Side-chain substitutions in a minibinder against a bacterial transcriptional repressor

The starting design was a 68-residue minibinder of two helices, modelled with its first helix lying along a bacterial transcriptional repressor and the end of its second helix touching nearby. All structures and binding effects described here were computed, and none is an experimental finding.

Target sequence: MERAIRYSKKREAILAAIRGTKCHPSAEWVYQTLKPEHPDLSLGTVYRNLVFFQETGAIQSIGVVKGQERFDGDTTPHSHFICSGCGAVLDLDQLTLNKQLDERISDQYGIAVQRHELIFHGLCQTCMHHNEEEIKS

Starting binder sequence: GEEDEEDEEDERAAILYEMHRTALNMKERIKEFMYENGRRLSRRAKRILYRIIDILQEIIRMLRRMMQ

Here is the predicted structure of the unmutated complex.
Amino acid sequence: MERAIRYSKKREAILAAIRGTKCHPSAEWVYQTLKPEHPDLSLGTVYRNLVFFQETGAIQSIGVVKGQERFDGDTTPHSHFICSGCGAVLDLDQLTLNKQLDERISDQYGIAVQRHELIFHGLCQTCMHHNEEEIKS
Amino acid sequence: GEEDEEDEEDERAAILYEMHRTALNMKERIKEFMYENGRRLSRRAKRILYRIIDILQEIIRMLRRMMQ
């Protein structure tokens, strides 16, 4: 019973950390953020719970950005932008996913598209300015 | 005991996660390569790369199952 209560506390803390930020955290970020309040937390425990949350749909993976897998606690349909310069991951809240694209592709290829995902890659505003300085010099 | 089992599970999970992250990165690198070079790739080359992606996806699924 005591172990089950401590396990539940760690699991809840991991999920809350992911849902409480917009930085689209990595497993390592979650570990470092929670370690002070959970000194017995291991990276293995974090990893197991991240897999569990992905499998149950509580979080989603955005993919690998600059060598680290990044996660989103907001699983509602939305789009992301990934900066190739600094690794920033931004929510594109004003972009609505277009179901008409799904219908067009379904008709064109004779398939039944059920959903699609959009991820854009490029340079954020900060990295655009840095890149412009390098070109001009 | 139970503590020893949890420590072994944590160590195993960390190793499996490192392998999982590597497989995800390889899959993403192949997708980026195909996006940048798709017009210059033969149909045979594309078929091979898609097969590699399928294998990586299966490896990723197996690793996730092993971590549970």

At the binder's acidic end, Glu2 and Glu6 paired with target Arg3, while Asp10 engaged target Ser42, Gly44 and Arg48. Further along, binder Ala14 and Tyr17 rested on target Tyr47, and binder Leu24 and Asn25 on target Val64. From the second helix, Arg64 and Met67 reached target Val51.

The first round put aspartate in place of Glu6, tryptophan in place of Glu9 and arginine in place of Leu24. The old residues had respectively paired with target Arg3, grazed Arg48, and lain against Val64 and Glu69. The combination appeared strongly detrimental to predicted binding and was discarded. No reliable pose emerged, and no single substitution could be blamed.

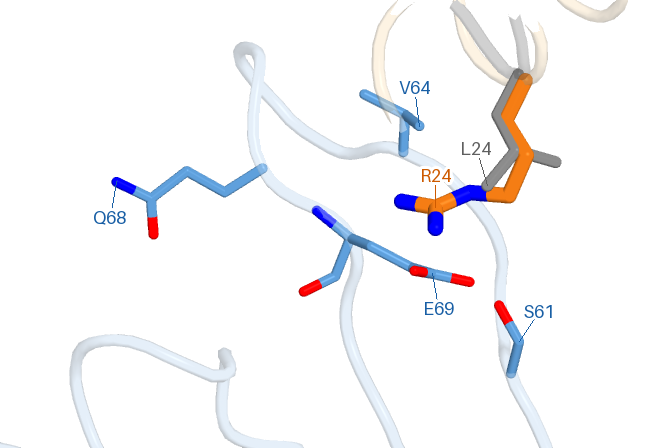
Arginine (orange) in place of Leu24 (gray), overlaid on the earlier pose, with target Val64 and Glu69 (blue). Here and below, any dashes link polar atoms that lie close in one sampled model; some don't hold up in repeat predictions, and the text doesn't count them.

Next came phenylalanine in place of Tyr17, which had touched target Tyr47 and hydrogen-bonded to target Glu69. The model expected binding to fall, so the starting design remained the current lead. The variant's placement was uncertain, but removing the hydroxyl presumably cost the hydrogen bond without adding any packing.

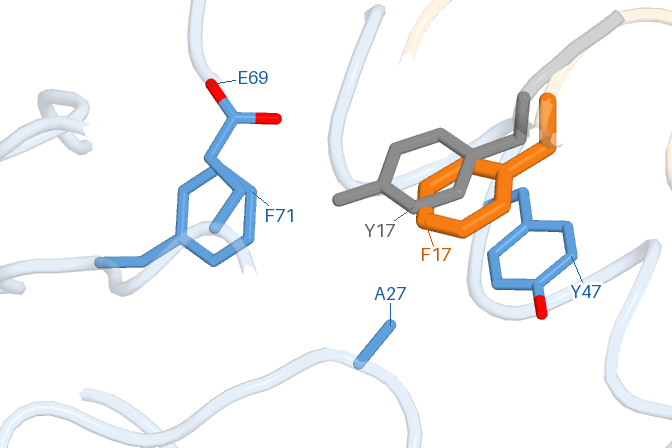
Phenylalanine in place of Tyr17, with target Tyr47 and Glu69.

The third round put valine in place of Ala14, which sat on target Tyr47. Predicted association was favored over the starting design, and this variant became the current lead. Valine also reached target Leu43, and the added nonpolar contact probably outweighed a lost hydrogen bond between binder Arg21 and the backbone of target Gly67.

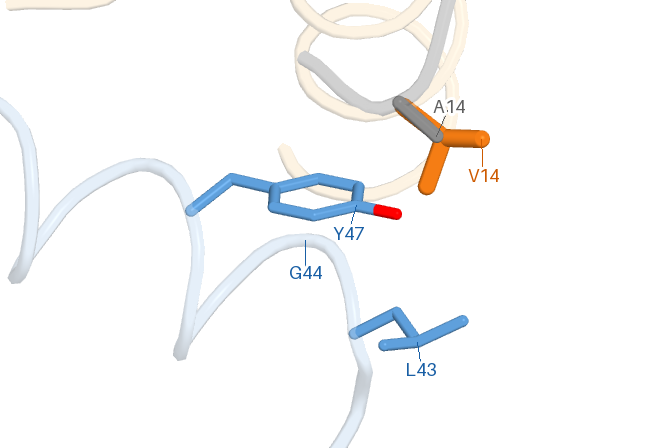
Valine in place of Ala14, with target Leu43 and Tyr47.

The fourth round combined tryptophan in place of Tyr17, the partner of target Tyr47 and Glu69, with histidine in place of Glu18, which lacked a steady contact. In their presence, modelled binding appeared unaffected, and neither was kept. Histidine found no partner, while tryptophan covered target Ala27, Tyr47 and Phe71, perhaps offsetting the lost hydrogen bond.

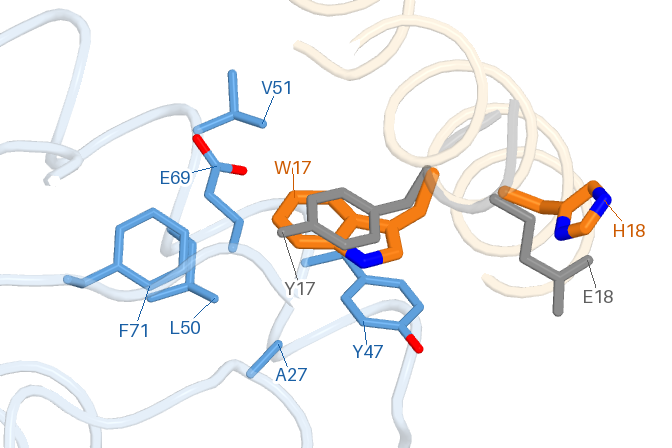
Tryptophan and histidine in place of Tyr17 and Glu18, with target Ala27, Tyr47 and Phe71.

The fifth round joined tryptophan in place of Tyr17 with leucine in place of Arg21 and alanine in place of Arg29. Arg21 had only brushed target Tyr47, Gly67 and Gln68, and Arg29 had no lasting contact. The set appeared beneficial to predicted binding and was carried forward. Tryptophan now also reached target Leu50, and leucine settled against target Gln68. Broader nonpolar packing was a plausible cause, although the individual contributions were not isolated.

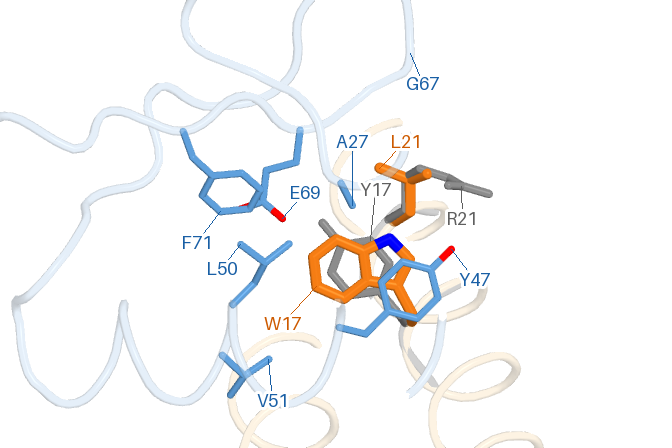
Tryptophan and leucine in place of Tyr17 and Arg21, with target Tyr47, Leu50 and Phe71.

The sixth round put phenylalanine in place of Glu6, isoleucine in place of Leu24 and alanine in place of Arg64. Glu6 had grazed target Arg3, Leu24 had covered target Val64 and Glu69, and Arg64 had touched target Val51 while pairing with Glu69. The model expected binding to fall sharply, and the set was dropped. Phenylalanine scarcely met the target, and the other two positions lost Glu69; any of these might have contributed.

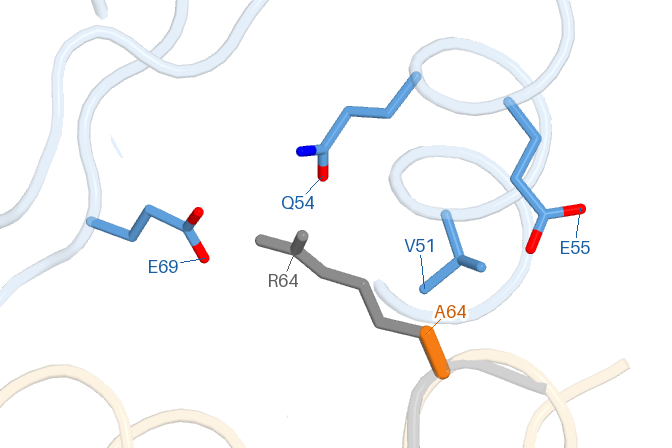
Alanine in place of Arg64, with target Val51 and Glu69.

The seventh round tried leucine in place of Asp10, the partner of target Ser42, Gly44 and Arg48, and arginine in place of Trp17, which covered the patch around target Tyr47. Predicted association was heavily disfavored relative to the current lead, which stood. No dependable pose resulted, but exchanging charged and nonpolar character plausibly mismatched both sites.

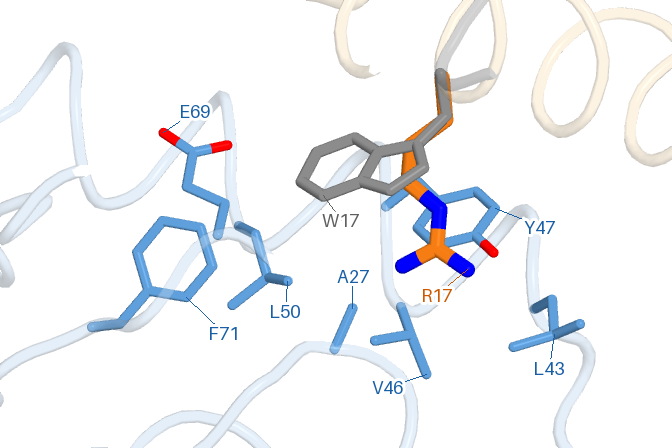
Arginine in place of Trp17, overlaid on the earlier pose, with target Tyr47, Leu50 and Phe71.

The eighth round introduced threonine in place of Asp4, which had no steady partner. In its presence, computed binding appeared unaffected, and it was not retained. Threonine likewise stayed clear of the interface.

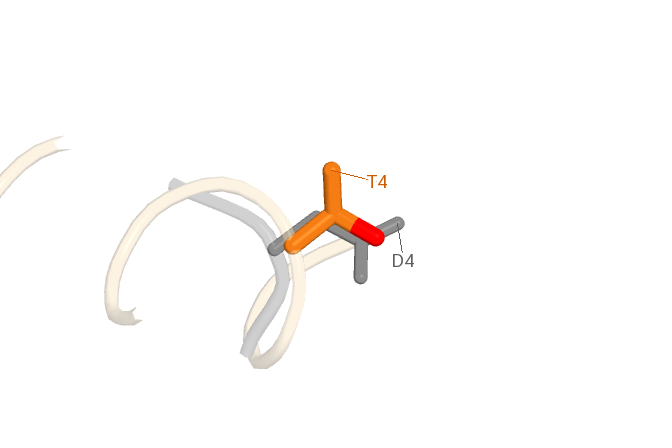
Threonine in place of Asp4, with no target residue nearby.

The ninth round put aspartate in place of Glu2, tryptophan in place of Ala13 and methionine in place of Asn25. These had respectively paired with target Arg3, rested on Gly44 and hydrogen-bonded to the Gly67 backbone. The set appeared highly detrimental to predicted binding and was rejected. Both polar links vanished, tryptophan lay on target Arg48, and binder Trp17 lost target Ala27. Bulk opposite the glycine may have shifted the helix, though the lost bonds could equally have mattered.

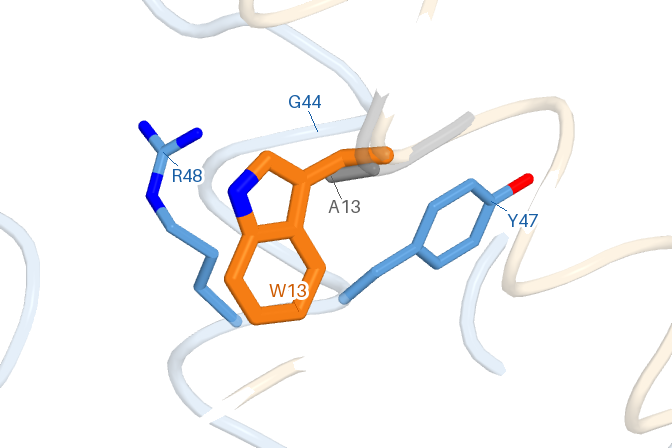
Tryptophan in place of Ala13, with target Gly44, Tyr47 and Arg48.

The tenth round tested lysine in place of Arg65, which lay off the interface. The model expected binding to hold, and the current lead was unchanged. Lysine preserved the charge and gained no contact.

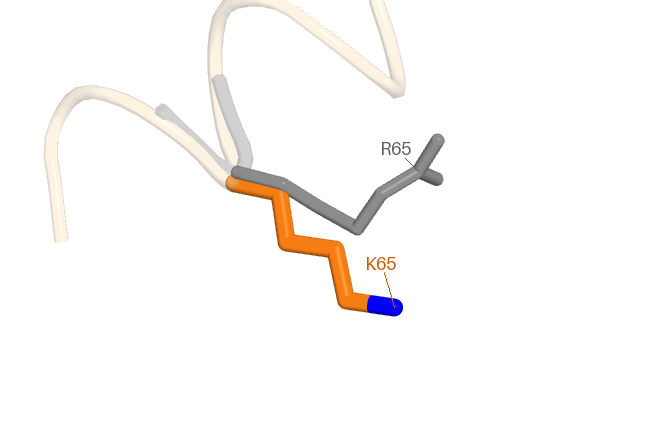
Lysine in place of Arg65, with no target residue nearby.

The eleventh round paired aspartate in place of the unengaged Glu3 with phenylalanine in place of binder Gln68, which touched target Val51. Predicted association was on par with the current lead, and neither was adopted. Phenylalanine additionally reached target Phe52 and Glu55, so the contacts did not explain the absence of a gain.

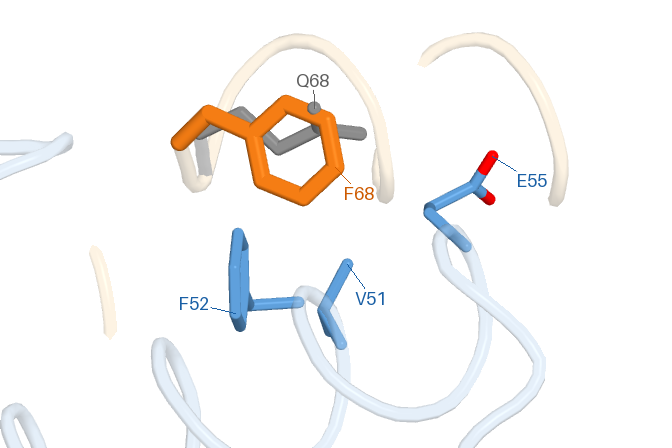
Phenylalanine in place of binder Gln68, with target Val51, Phe52 and Glu55.

The twelfth round put lysine in place of Leu24, which lay against target Val64 and Glu69. In its presence, modelled binding appeared diminished, so leucine stayed. Lysine kept both contacts and formed a salt bridge with Glu69, but binder Arg64 lost its own. The variant seemingly traded one bridge for another while giving up a more hydrophobic side chain.

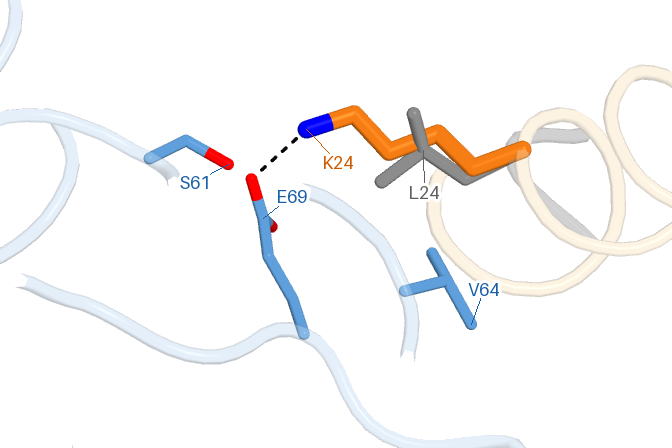
Lysine in place of Leu24, with target Val64 and Glu69.

The thirteenth round put lysine in place of both Glu9, whose backbone hydrogen-bonded to target Arg48, and His20, which hydrogen-bonded to target Glu69. The pair appeared beneficial to predicted binding and entered the current lead. Lys9 lay against Arg48, and Lys20 took over the Glu69 salt bridge from binder Arg64. Binder Glu6 also paired with Arg48, and Asp10 gained hydrogen bonds to target Thr45. This richer polar network probably helped, though neither lysine could be credited alone.

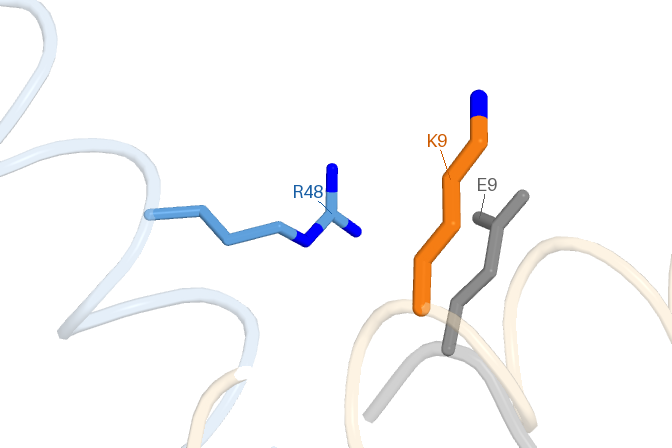
Lysine in place of Glu9, with target Arg48.

The fourteenth round tried serine in place of Trp17, which spanned target Ala27, Tyr47, Leu50, Val51 and Phe71, and tyrosine in place of binder Gln68, which touched target Glu55. The model expected binding to fall steeply, and both were discarded. Tyrosine kept Glu55, whereas serine retained only Tyr47.

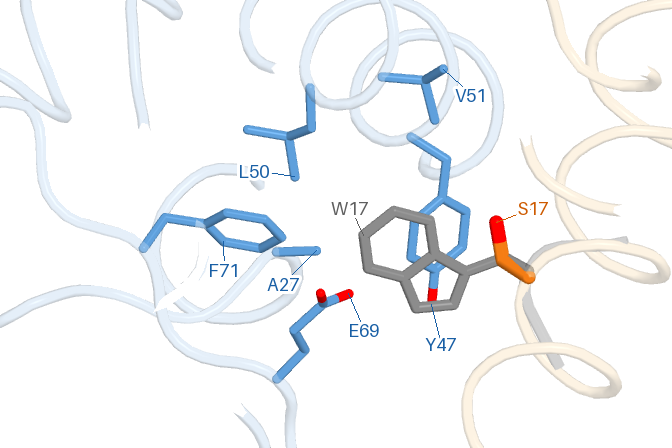
Serine in place of Trp17, with target Ala27, Tyr47 and Phe71.

The fifteenth round tested serine alone in place of Trp17, on that same patch. Predicted association was again heavily disfavored, and tryptophan stayed. Serine touched only target Tyr47, and binder Arg64 lost target Val51. This substitution thus sufficed for a large loss, probably by uncovering the hydrophobic patch.

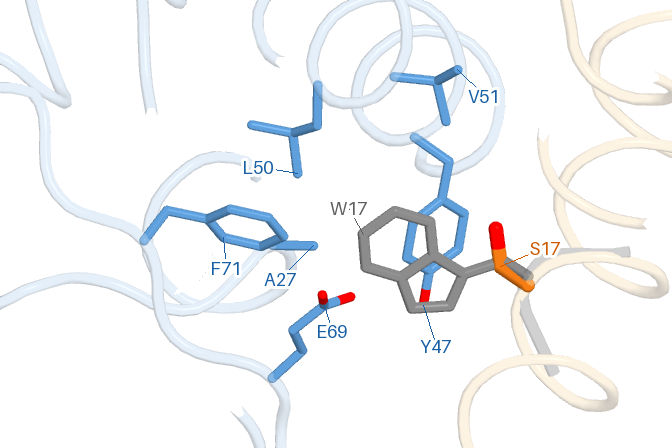
Serine in place of Trp17, with target Tyr47, Leu50 and Val51.

The sixteenth round combined serine in place of Asp10, which engaged target Ser42, Gly44, Thr45 and Arg48, with methionine in place of Trp17 on the hydrophobic patch. In their presence, computed binding appeared greatly diminished, and neither was kept. Serine lost Thr45 and Arg48, while methionine reached only target Tyr47, suggesting that both sites had been weakened.

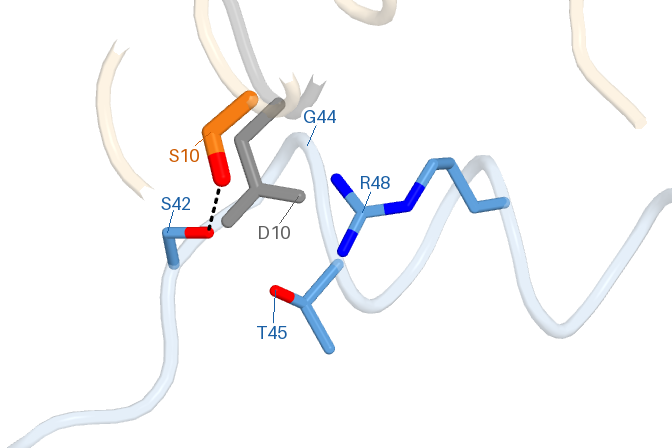
Serine in place of Asp10, with target Ser42, Thr45 and Arg48.

The seventeenth round put lysine in place of Arg44 and arginine in place of Glu58, both without steady target contacts. The pair appeared inconsequential for predicted binding and was left out. The new side chains also remained unengaged.

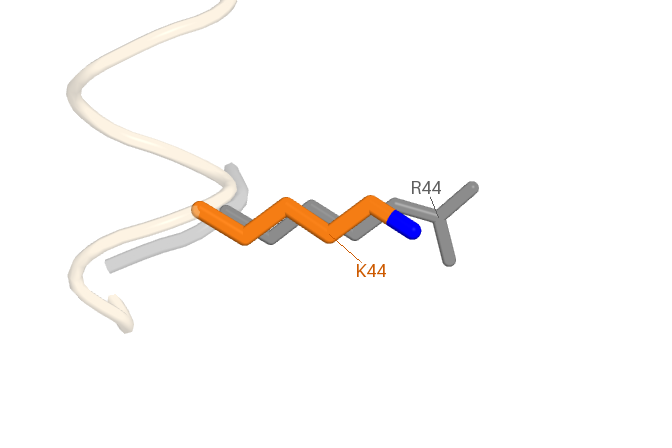
Lysine in place of Arg44, with no target residue nearby.

The best design came from the thirteenth round and carried Lys9, Val14, Trp17, Lys20, Leu21 and Ala29. It was predicted to bind far better than the start, through a confidently modelled interface.

Final binder sequence: GEEDEEDEKDERAVILWEMKLTALNMKEAIKEFMYENGRRLSRRAKRILYRIIDILQEIIRMLRRMMQ

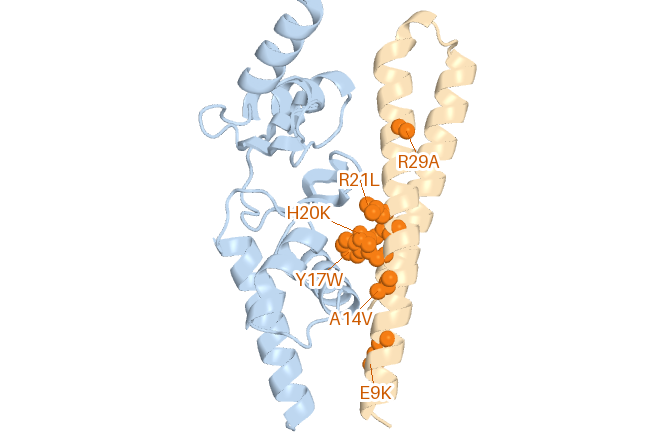
The final complex, with the target pale blue, the binder pale orange and the substituted side chains as orange spheres.

The predictions favored a large aromatic residue at binder position 17, covering target Ala27, Tyr47, Leu50, Val51 and Phe71, supported by valine at 14 and leucines at 21 and 24. The favored design also had aspartate at 10 for target Ser42, Thr45 and Arg48, a small residue at 13 opposite target Gly44, lysine at 20 for target Glu69, and asparagine at 25 for the target Gly67 backbone. Acidic residues at 2 and 6 met the target's arginines, while binder Arg64 and Met67 covered target Val51. The predictions argued against serine or phenylalanine at 17 and lysine at 24 and, from combined substitutions only, against replacing Asp10 or enlarging Ala13.